# Designing a minibinder against a bacterial GNAT acetyltransferase

The target is a bacterial acetyltransferase of the GNAT family, possibly a single domain of the full protein. Its site runs from an N-terminal loop, through a short helix, to a strand, with further loops along the rim. The binder is a helical miniprotein of 70 residues.

Target sequence: MIDLHGQISFAFLKKSRFTGSYKGMRYLLQKQEREKEAPKEEPPAGEDPGEKQAPVTKTVLEAVIWPEPFNYEVTKADKKHGKDFPFCEDGLWEAVGWLNREFEAGHF

Starting binder sequence: SEEERLAEELERAMREAKEVIRRMNIAELRMLSHEQYLRFGRSNMPGLFAGFPDQMVVNIVYNVLDDMPQ

This is the structural model for those sequences.
Amino acid sequence: MIDLHGQISFAFLKKSRFTGSYKGMRYLLQKQEREKEAPKEEPPAGEDPGEKQAPVTKTVLEAVIWPEPFNYEVTKADKKHGKDFPFCEDGLWEAVGWLNREFEAGHF
Amino acid sequence: SEEERLAEELERAMREAKEVIRRMNIAELRMLSHEQYLRFGRSNMPGLFAGFPDQMVVNIVYNVLDDMPQ
Repeated sequence: MIDLHGQISFAFLKKSRFTGSYKGMRYLLQKQEREKEAPKEEPPAGEDPGEKQAPVTKTVLEAVIWPEPFNYEVTKADKKHGKDFPFCEDGLWEAVGWLNREFEAGHF
Repeated sequence: SEEERLAEELERAMREAKEVIRRMNIAELRMLSHEQYLRFGRSNMPGLFAGFPDQMVVNIVYNVLDDMPQ
């Protein structure tokens, strides 16, 4: 199984993406910004209602898998499968758990 | 902290591995299998990888190759 305890930490993922390979399954873990759906009827009190609203985003930990032999950039999008996790230490271990479940199920 | 120490150790290992690997034929190295990455890493950088488990040797080599320009 994929075992990254004591080798990778959430502090690493704050700064860098991590890619790995396990028995034919390649994977990526990275910080990602996702667009949230902005509230359309939120009161403008105390805000700058005349300015364009930037999209509200949230930070997640993205996990992506694909089959060997190619790297992330070369591998076609339809061969990649991903899932988002909380961007925190617990989310890192949830993502690794998901990687292992996908590996055991052969979903790559 | 321990988390920051681990991050610094991994970043250092990747930088050192990158200095070795960038002198090589990157296109050929990208074609290696999982098991070949392990043998490559241990054979070419034995001191660097002495403290790493096999899975991390493979992952560090793969990370370095994945981050290099074409």

At the outset, the binder's helix 1 lies against target Gly6, Ser9, Ala11, Phe12, Lys15 and Phe18. Its helix 4 reaches from the target's N-terminus to the strand around Thr19.

Structures and outcomes here are in silico predictions, not measurements, with binding judged by how a model scores the interface. Mutations are always in the binder. Each variant is compared with the parent sequence, the best design up to that point, and replaces it only by outscoring it.

## The binder's helices and the loops between them

Glu4 to Gln leaves computed binding about level. Both side chains only graze target Ala11 from helix 1, so the negative charge seems to contribute little. The parent keeps Glu4.

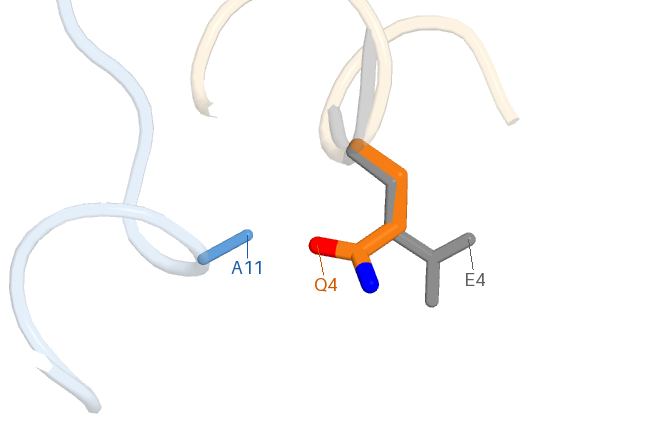
Glu4 to Gln beside target Ala11, with the old side chain in gray, the new one in orange and target residues in blue. Dashes in these pictures mark polar contacts in a single prediction; a bond that most other predictions lack is treated as absent in the text.

Arg30 to Thr with Asn59 to Tyr sends computed binding sharply down. Arg30, in a loop, only brushes target Asn71. Asn59, on helix 4, rests on target Phe18 and Gly20 and hydrogen bonds to Tyr27 and the Ser21 backbone. The model cannot place this variant reliably. A tyrosine may be too large for that space, although neither mutation is tested alone.

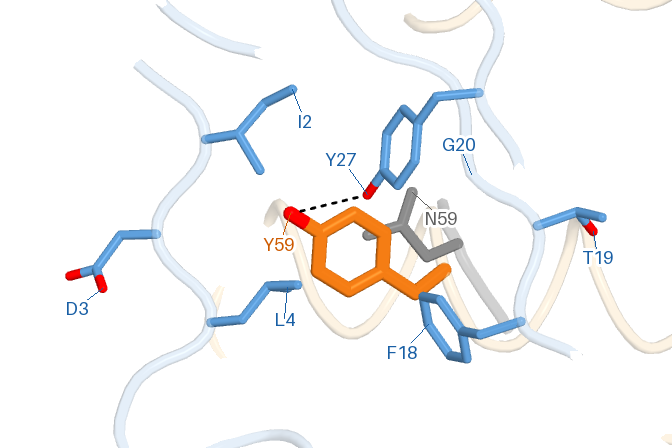
Asn59 to Tyr near target Phe18, Gly20 and Tyr27.

Glu3 to His with Leu10 to Asp makes a far poorer predicted binder. In the parent's helix 1, Glu3 lies against target Ser9 and hydrogen bonds to it through the backbone, while Leu10 sits on target Phe12 and Phe18. No dependable bound arrangement emerges. Burying a carboxylate against aromatic rings is costly, which makes Asp10 the likelier cause.

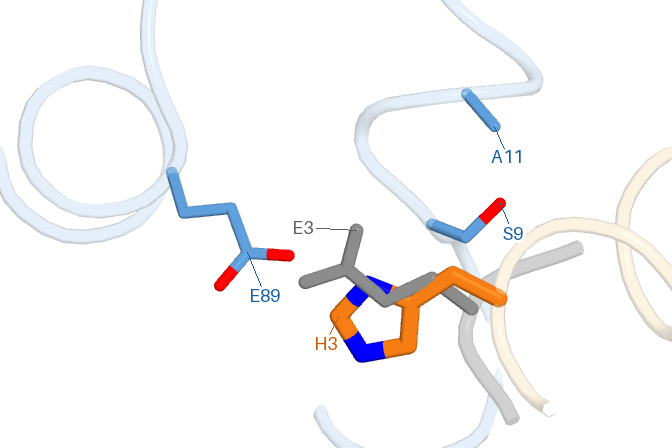
Glu3 to His near target Ser9, Ala11 and Glu89.

Leu32 to Tyr with Met56 to Ile is computed to be unfavorable. Loop residue 32 goes from a glancing contact with target Arg26 to a backbone hydrogen bond. On helix 4, Met56 touches target Gln7 and Phe18, whereas the shorter, branched Ile reaches only Gln7. Losing Phe18 may outweigh the gains, which also include binder Leu10 on target Ile8 and binder Gln55 on target Ile2.

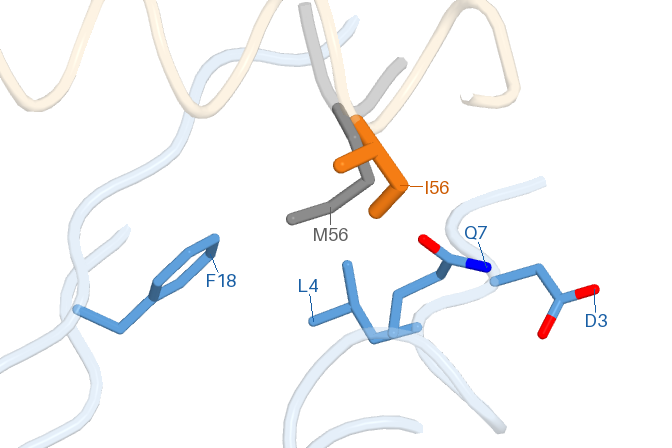
Met56 to Ile beside target Gln7 and Phe18.

With Asn63 to Lys and Asp66 to Thr, computed binding drops steeply. Both are on helix 4: Asn63 contacts target Phe18 and hydrogen bonds to the side chain and backbone of Thr19, and Asp66 forms a salt bridge with target Arg17. The variant's position on the target is uncertain. Lysine cannot reproduce an amide's hydrogen bonding, and the pair adds net positive charge near Arg17; either could contribute.

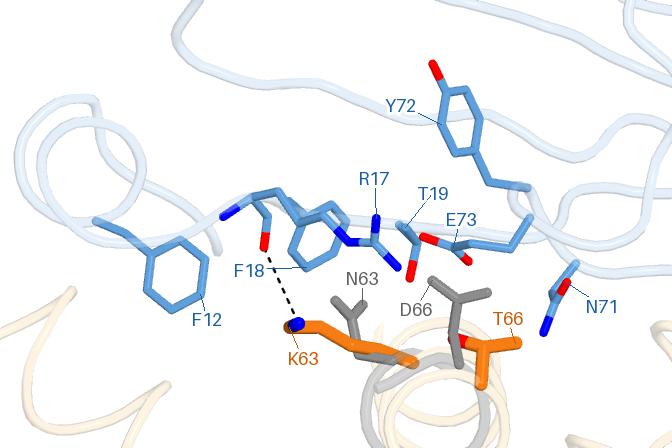
Asn63 to Lys and Asp66 to Thr near target Arg17, Phe18 and Thr19.

## The target's Ser21 edge and aromatic patch

His34 to Ser with Tyr62 to Arg gives a better predicted binder. Residue 34, on helix 2, stays in light contact with target Ser21. On helix 4, Tyr62 lies on target Thr19, Gly20 and Arg26, while Arg62 hydrogen bonds to Ser21 and lies against Arg26 despite their shared charge. Binder Asp66 trades its salt bridge to target Arg17 for a hydrogen bond to Thr19 and moves clear of the like-charged Glu73. The new bond to Ser21 may help, but the mutations share the credit, and both enter the parent sequence.

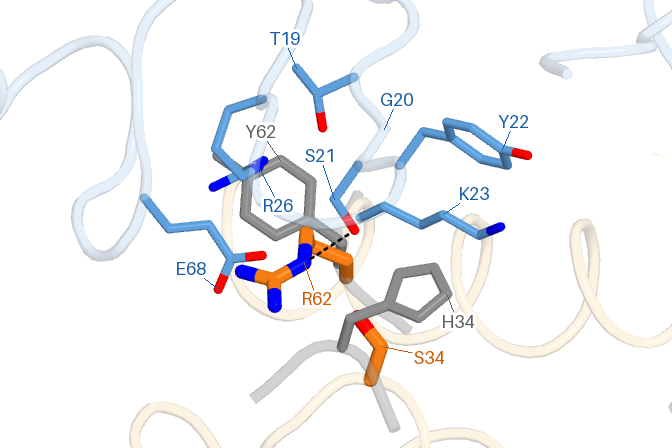
His34 to Ser and Tyr62 to Arg around target Ser21, Arg26 and Glu68.

Glu11 to Ile with Met14 to Thr is far inferior by the score. On helix 1, Glu11 rests on target Phe12 and pairs with Lys15, and Met14 covers target Phe12 and Phe18. The model finds no convincing complex. Ile cannot make the salt bridge and Thr has less nonpolar reach than Met, so both are plausible causes.

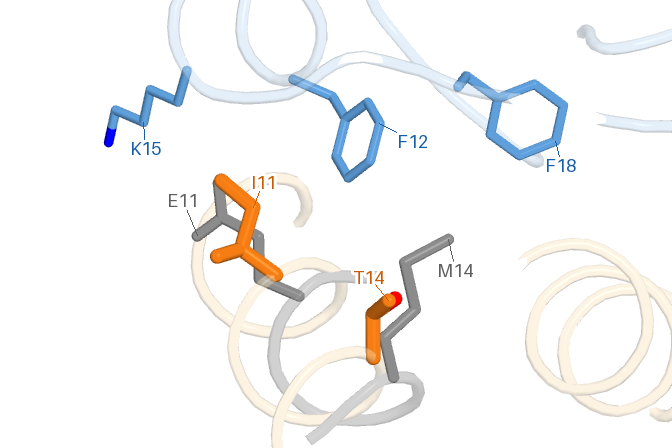
Glu11 to Ile and Met14 to Thr facing target Phe12, Lys15 and Phe18.

Leu32 to Met makes no real difference to computed binding. Neither residue holds a consistent contact with the target from this loop, though binder Asp66 now touches target Asn71. Leu32 stays.

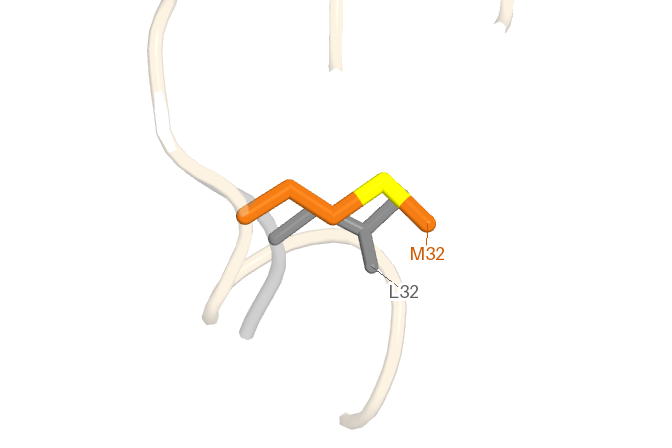
Leu32 to Met, with no target residue near enough to show.

For Glu4 to Val with Leu6 to Tyr, computed binding falls a long way. These helix 1 positions keep their partners, with residue 4 grazing target Ala11 and residue 6 resting on target Gly6. The contacts do not explain the loss.

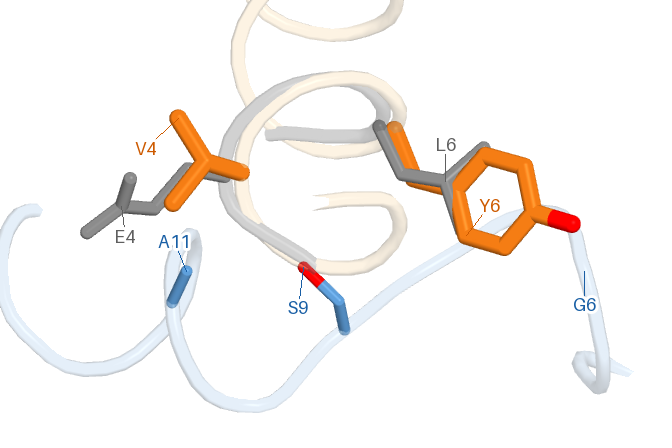
Glu4 to Val and Leu6 to Tyr near target Gly6, Ser9 and Ala11.

## The target's N-terminal loop and strand

Pro53 to Gln with Asn59 to Phe is computed to be strongly unfavorable. Pro53, in a loop, lies on target Gln7, while Asn59 touches target Phe18 and hydrogen bonds to Ser21 and Tyr27. No trustworthy pose results. Both aromatic replacements at position 59 accompany this failure, which suggests crowding, though each comes with another mutation.

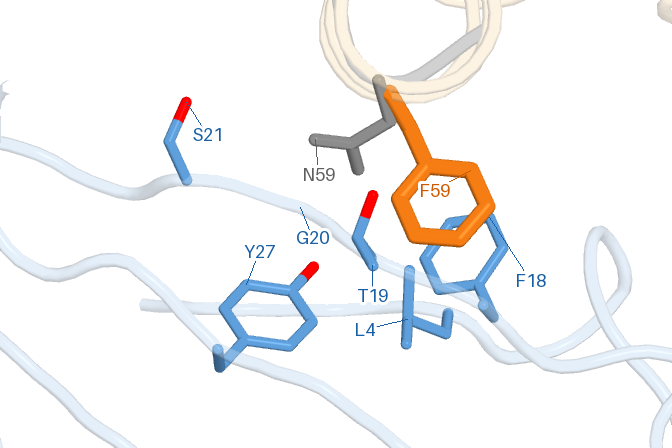
Asn59 to Phe, overlaid on the parent's pose, near target Phe18, Ser21 and Tyr27.

Pro53 to Arg with Asn59 to Ala lowers computed binding. Arg53 keeps the contact with target Gln7 and adds a salt bridge to Asp3 and hydrogen bonds to the backbone of Asp3 and His5. Ala59 still touches target Phe18 but gives up the bonds to Ser21 and Tyr27. Those lost bonds, or the loss of proline's rigidity in the loop, could be responsible; this variant cannot separate them.

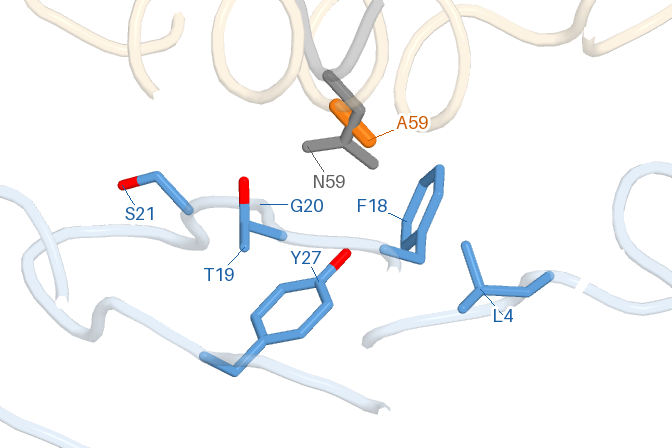
Asn59 to Ala near target Phe18, Ser21 and Tyr27.

Glu3 to Asp with Leu6 to Ile raises computed binding. Asp3 behaves like Glu3, keeping its backbone hydrogen bond to target Ser9 and staying near the like-charged Glu89. Leu6 rests only on target Gly6, whereas Ile6 extends its contact along Gln7, Ile8 and Ser9. The branched side chain appears to fit this loop more closely, though its effect is not isolated. Both mutations are carried forward.

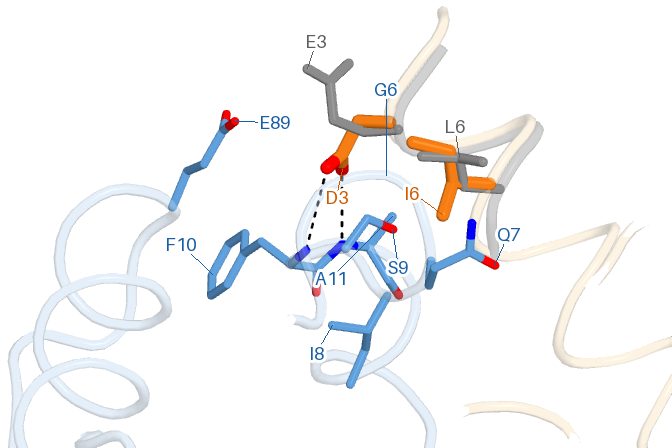
Glu3 to Asp and Leu6 to Ile along the target loop from Gly6 to Ser9.

Arg62 to Gln is superior by the score. In this parent, Arg62 hydrogen bonds to target Ser21 and forms a salt bridge with Glu68, but also presses against the positive Arg26. Gln62 keeps the Ser21 bond, settles on target Gly20 and hydrogen bonds to its backbone. Since this is the only mutation, the gain belongs to it, probably because a neutral amide suits the strand without repelling Arg26. Gln62 joins the parent sequence.

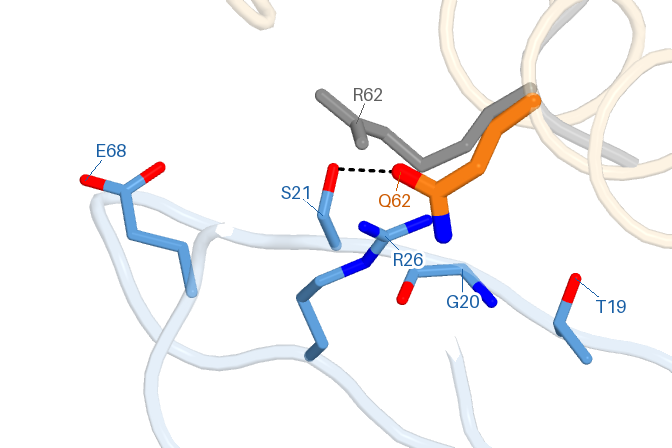
Arg62 to Gln among target Gly20, Ser21, Arg26 and Glu68.

Ser34 to Thr with Asn59 to Ala is computed to be favorable. Thr34 keeps serine's hydrogen bond to target Ser21, packs against that residue and adds side-chain and backbone bonds to Glu68. Ala59 retains only the contact with target Phe18. Nearby, binder Met31 reaches target Phe70, and binder Gln62 moves its backbone partner from Gly20 to Ser21. Ala59 has now appeared in both a loss and a gain, so its own effect is unclear, but the Asn59 hydrogen bonds are dispensable in this setting. The variant becomes the parent.

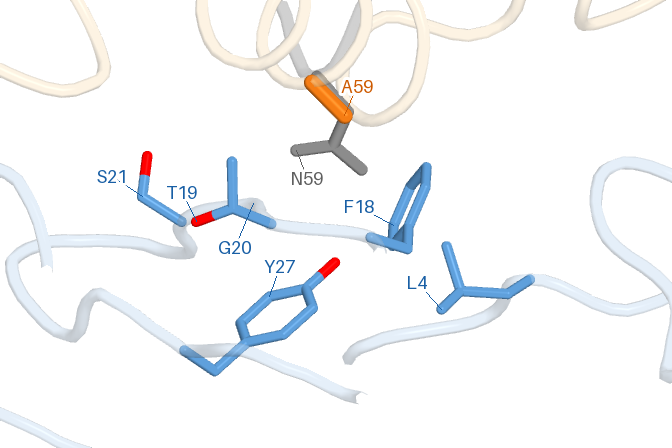
Asn59 to Ala beside target Phe18, Gly20 and Ser21.

## The rim of the site and the Gly6 loop

Asn63 to His with Asp66 to Ser yields a much poorer predicted binder. His63 only skims the target strand, losing the asparagine's packing on Phe18 and Thr19 and its bond to the Thr19 backbone. Ser66 loses the salt bridge to target Arg17 and the hydrogen bond to Asn71. This end of helix 4 seems to lose its hold, and new bonds from binder Leu32 and Tyr37 to target Arg26 do not compensate.

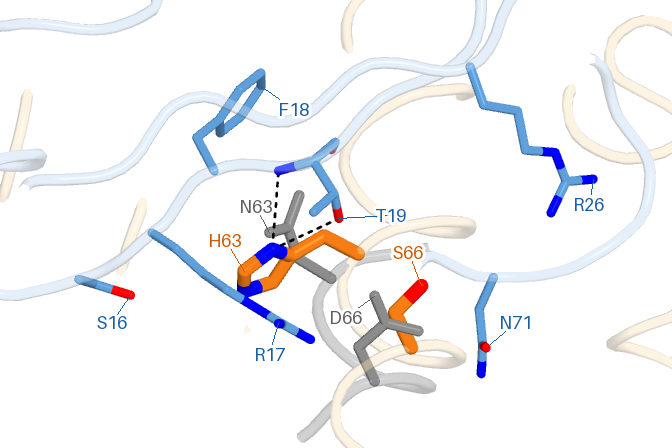
Asn63 to His and Asp66 to Ser near target Arg17, Thr19 and Asn71.

Computed binding goes down with Ile6 to Tyr and Val58 to Leu. Tyr6 hydrogen bonds to the target Gln7 backbone but no longer covers Gly6, Ile8 or Ser9. On helix 4, Leu58 loses valine's faint contact with target Ser21. The binder shifts, breaking the links from its Asp3, Leu10 and Glu11 to target Ser9, Phe18 and Lys15, respectively, although Glu11 still touches Lys15. The large ring may be displacing helix 1.

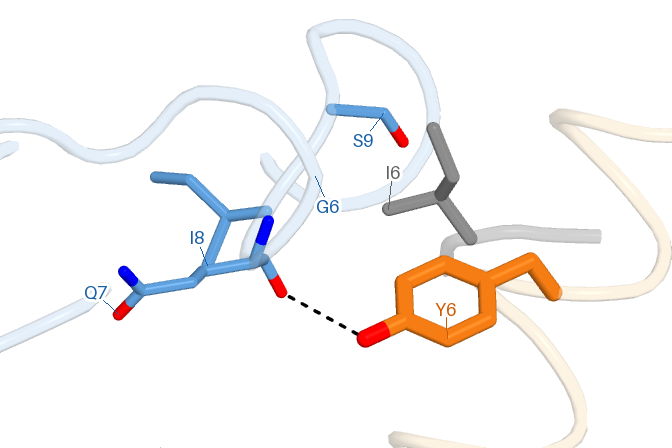
Ile6 to Tyr against target Gly6, Gln7, Ile8 and Ser9.

Glu4 to Asp with Arg30 to Tyr scores much like the parent. Residue 4 still just reaches target Ala11, and residue 30 remains at the fringe near target Pro69. Binder Thr34 exchanges its bond to target Ser21 for contacts with Tyr22 and Gly24, apparently an even trade. Neither mutation is kept.

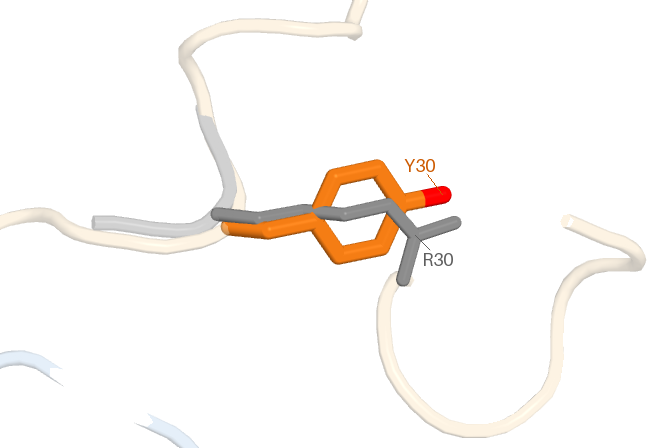
Arg30 to Tyr, with no target residue close enough to appear.

Ile6 to Gln with Gln55 to Met is inferior by the score. Gln6 hydrogen bonds to the target Gly6 backbone and touches Gln7, but leaves Ile8 and Ser9. On helix 4, Gln55 bonds to the backbone of target Met1 and Asp3 and lies on Ile2 and Tyr22, whereas Met55 contacts only Leu4. Binder Leu10 also leaves target Phe18. These losses probably outweigh new salt bridges from binder Asp66 and Asp67 to target Arg26 and Arg17.

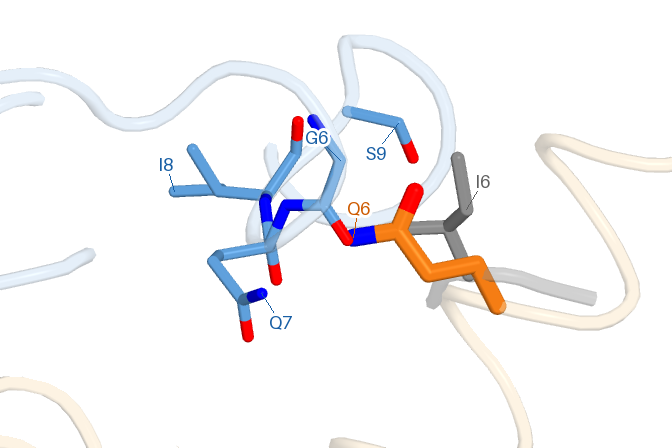
Ile6 to Gln beside target Gly6, Gln7, Ile8 and Ser9.

## The resulting complex

The best design carries Glu3 to Asp, Leu6 to Ile, His34 to Thr, Asn59 to Ala and Tyr62 to Gln. It is a far better predicted binder than the starting sequence, and its interface is modelled with confidence.

Final binder sequence: SEDERIAEELERAMREAKEVIRRMNIAELRMLSTEQYLRFGRSNMPGLFAGFPDQMVVAIVQNVLDDMPQ

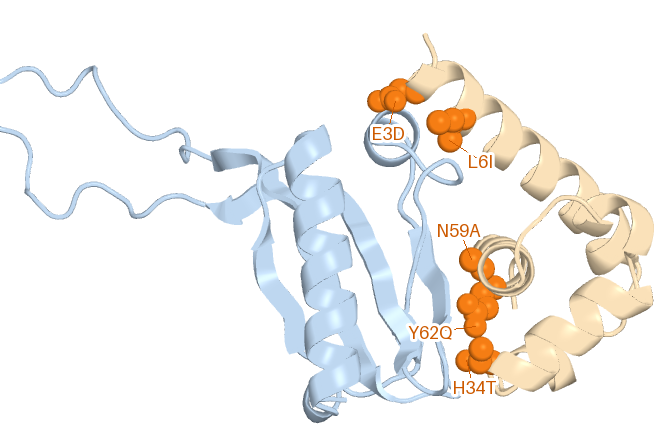
The whole final complex, with the target in pale blue, the binder in pale orange and side chains that differ from the start as orange spheres.

## What this target wants from a binder

The predictions favor nonpolar cover for target Phe12 and Phe18, supplied by binder Ala7, Leu10, Met14 and Met56, with Glu11 pairing with target Lys15 alongside. Against the target loop from Gly6 to Ser9, they favor a branched aliphatic residue, Ile6, supported by binder Asp3 and Pro53.

Along the target's strand and N-terminus, they favor neutral hydrogen-bonding side chains: binder Gln62 and Thr34 at Ser21, Asn63 at Thr19, and Gln55 at the backbone of Met1 and Asp3. Binder Asp66 complements target Arg17, and position 59 accommodates a small residue, Asn or Ala. Binder positions 4, 30 and 32 are peripheral and tolerate some substitutions.

The predictions disfavor aromatic rings at binder positions 6 and 59, charged or short polar residues over the phenylalanines, and replacing Asn63 and Asp66 together. They also prefer a neutral amide to a positive charge beside target Arg26. Only that last preference is isolated by a single mutation; the other cautions are inferred from paired changes.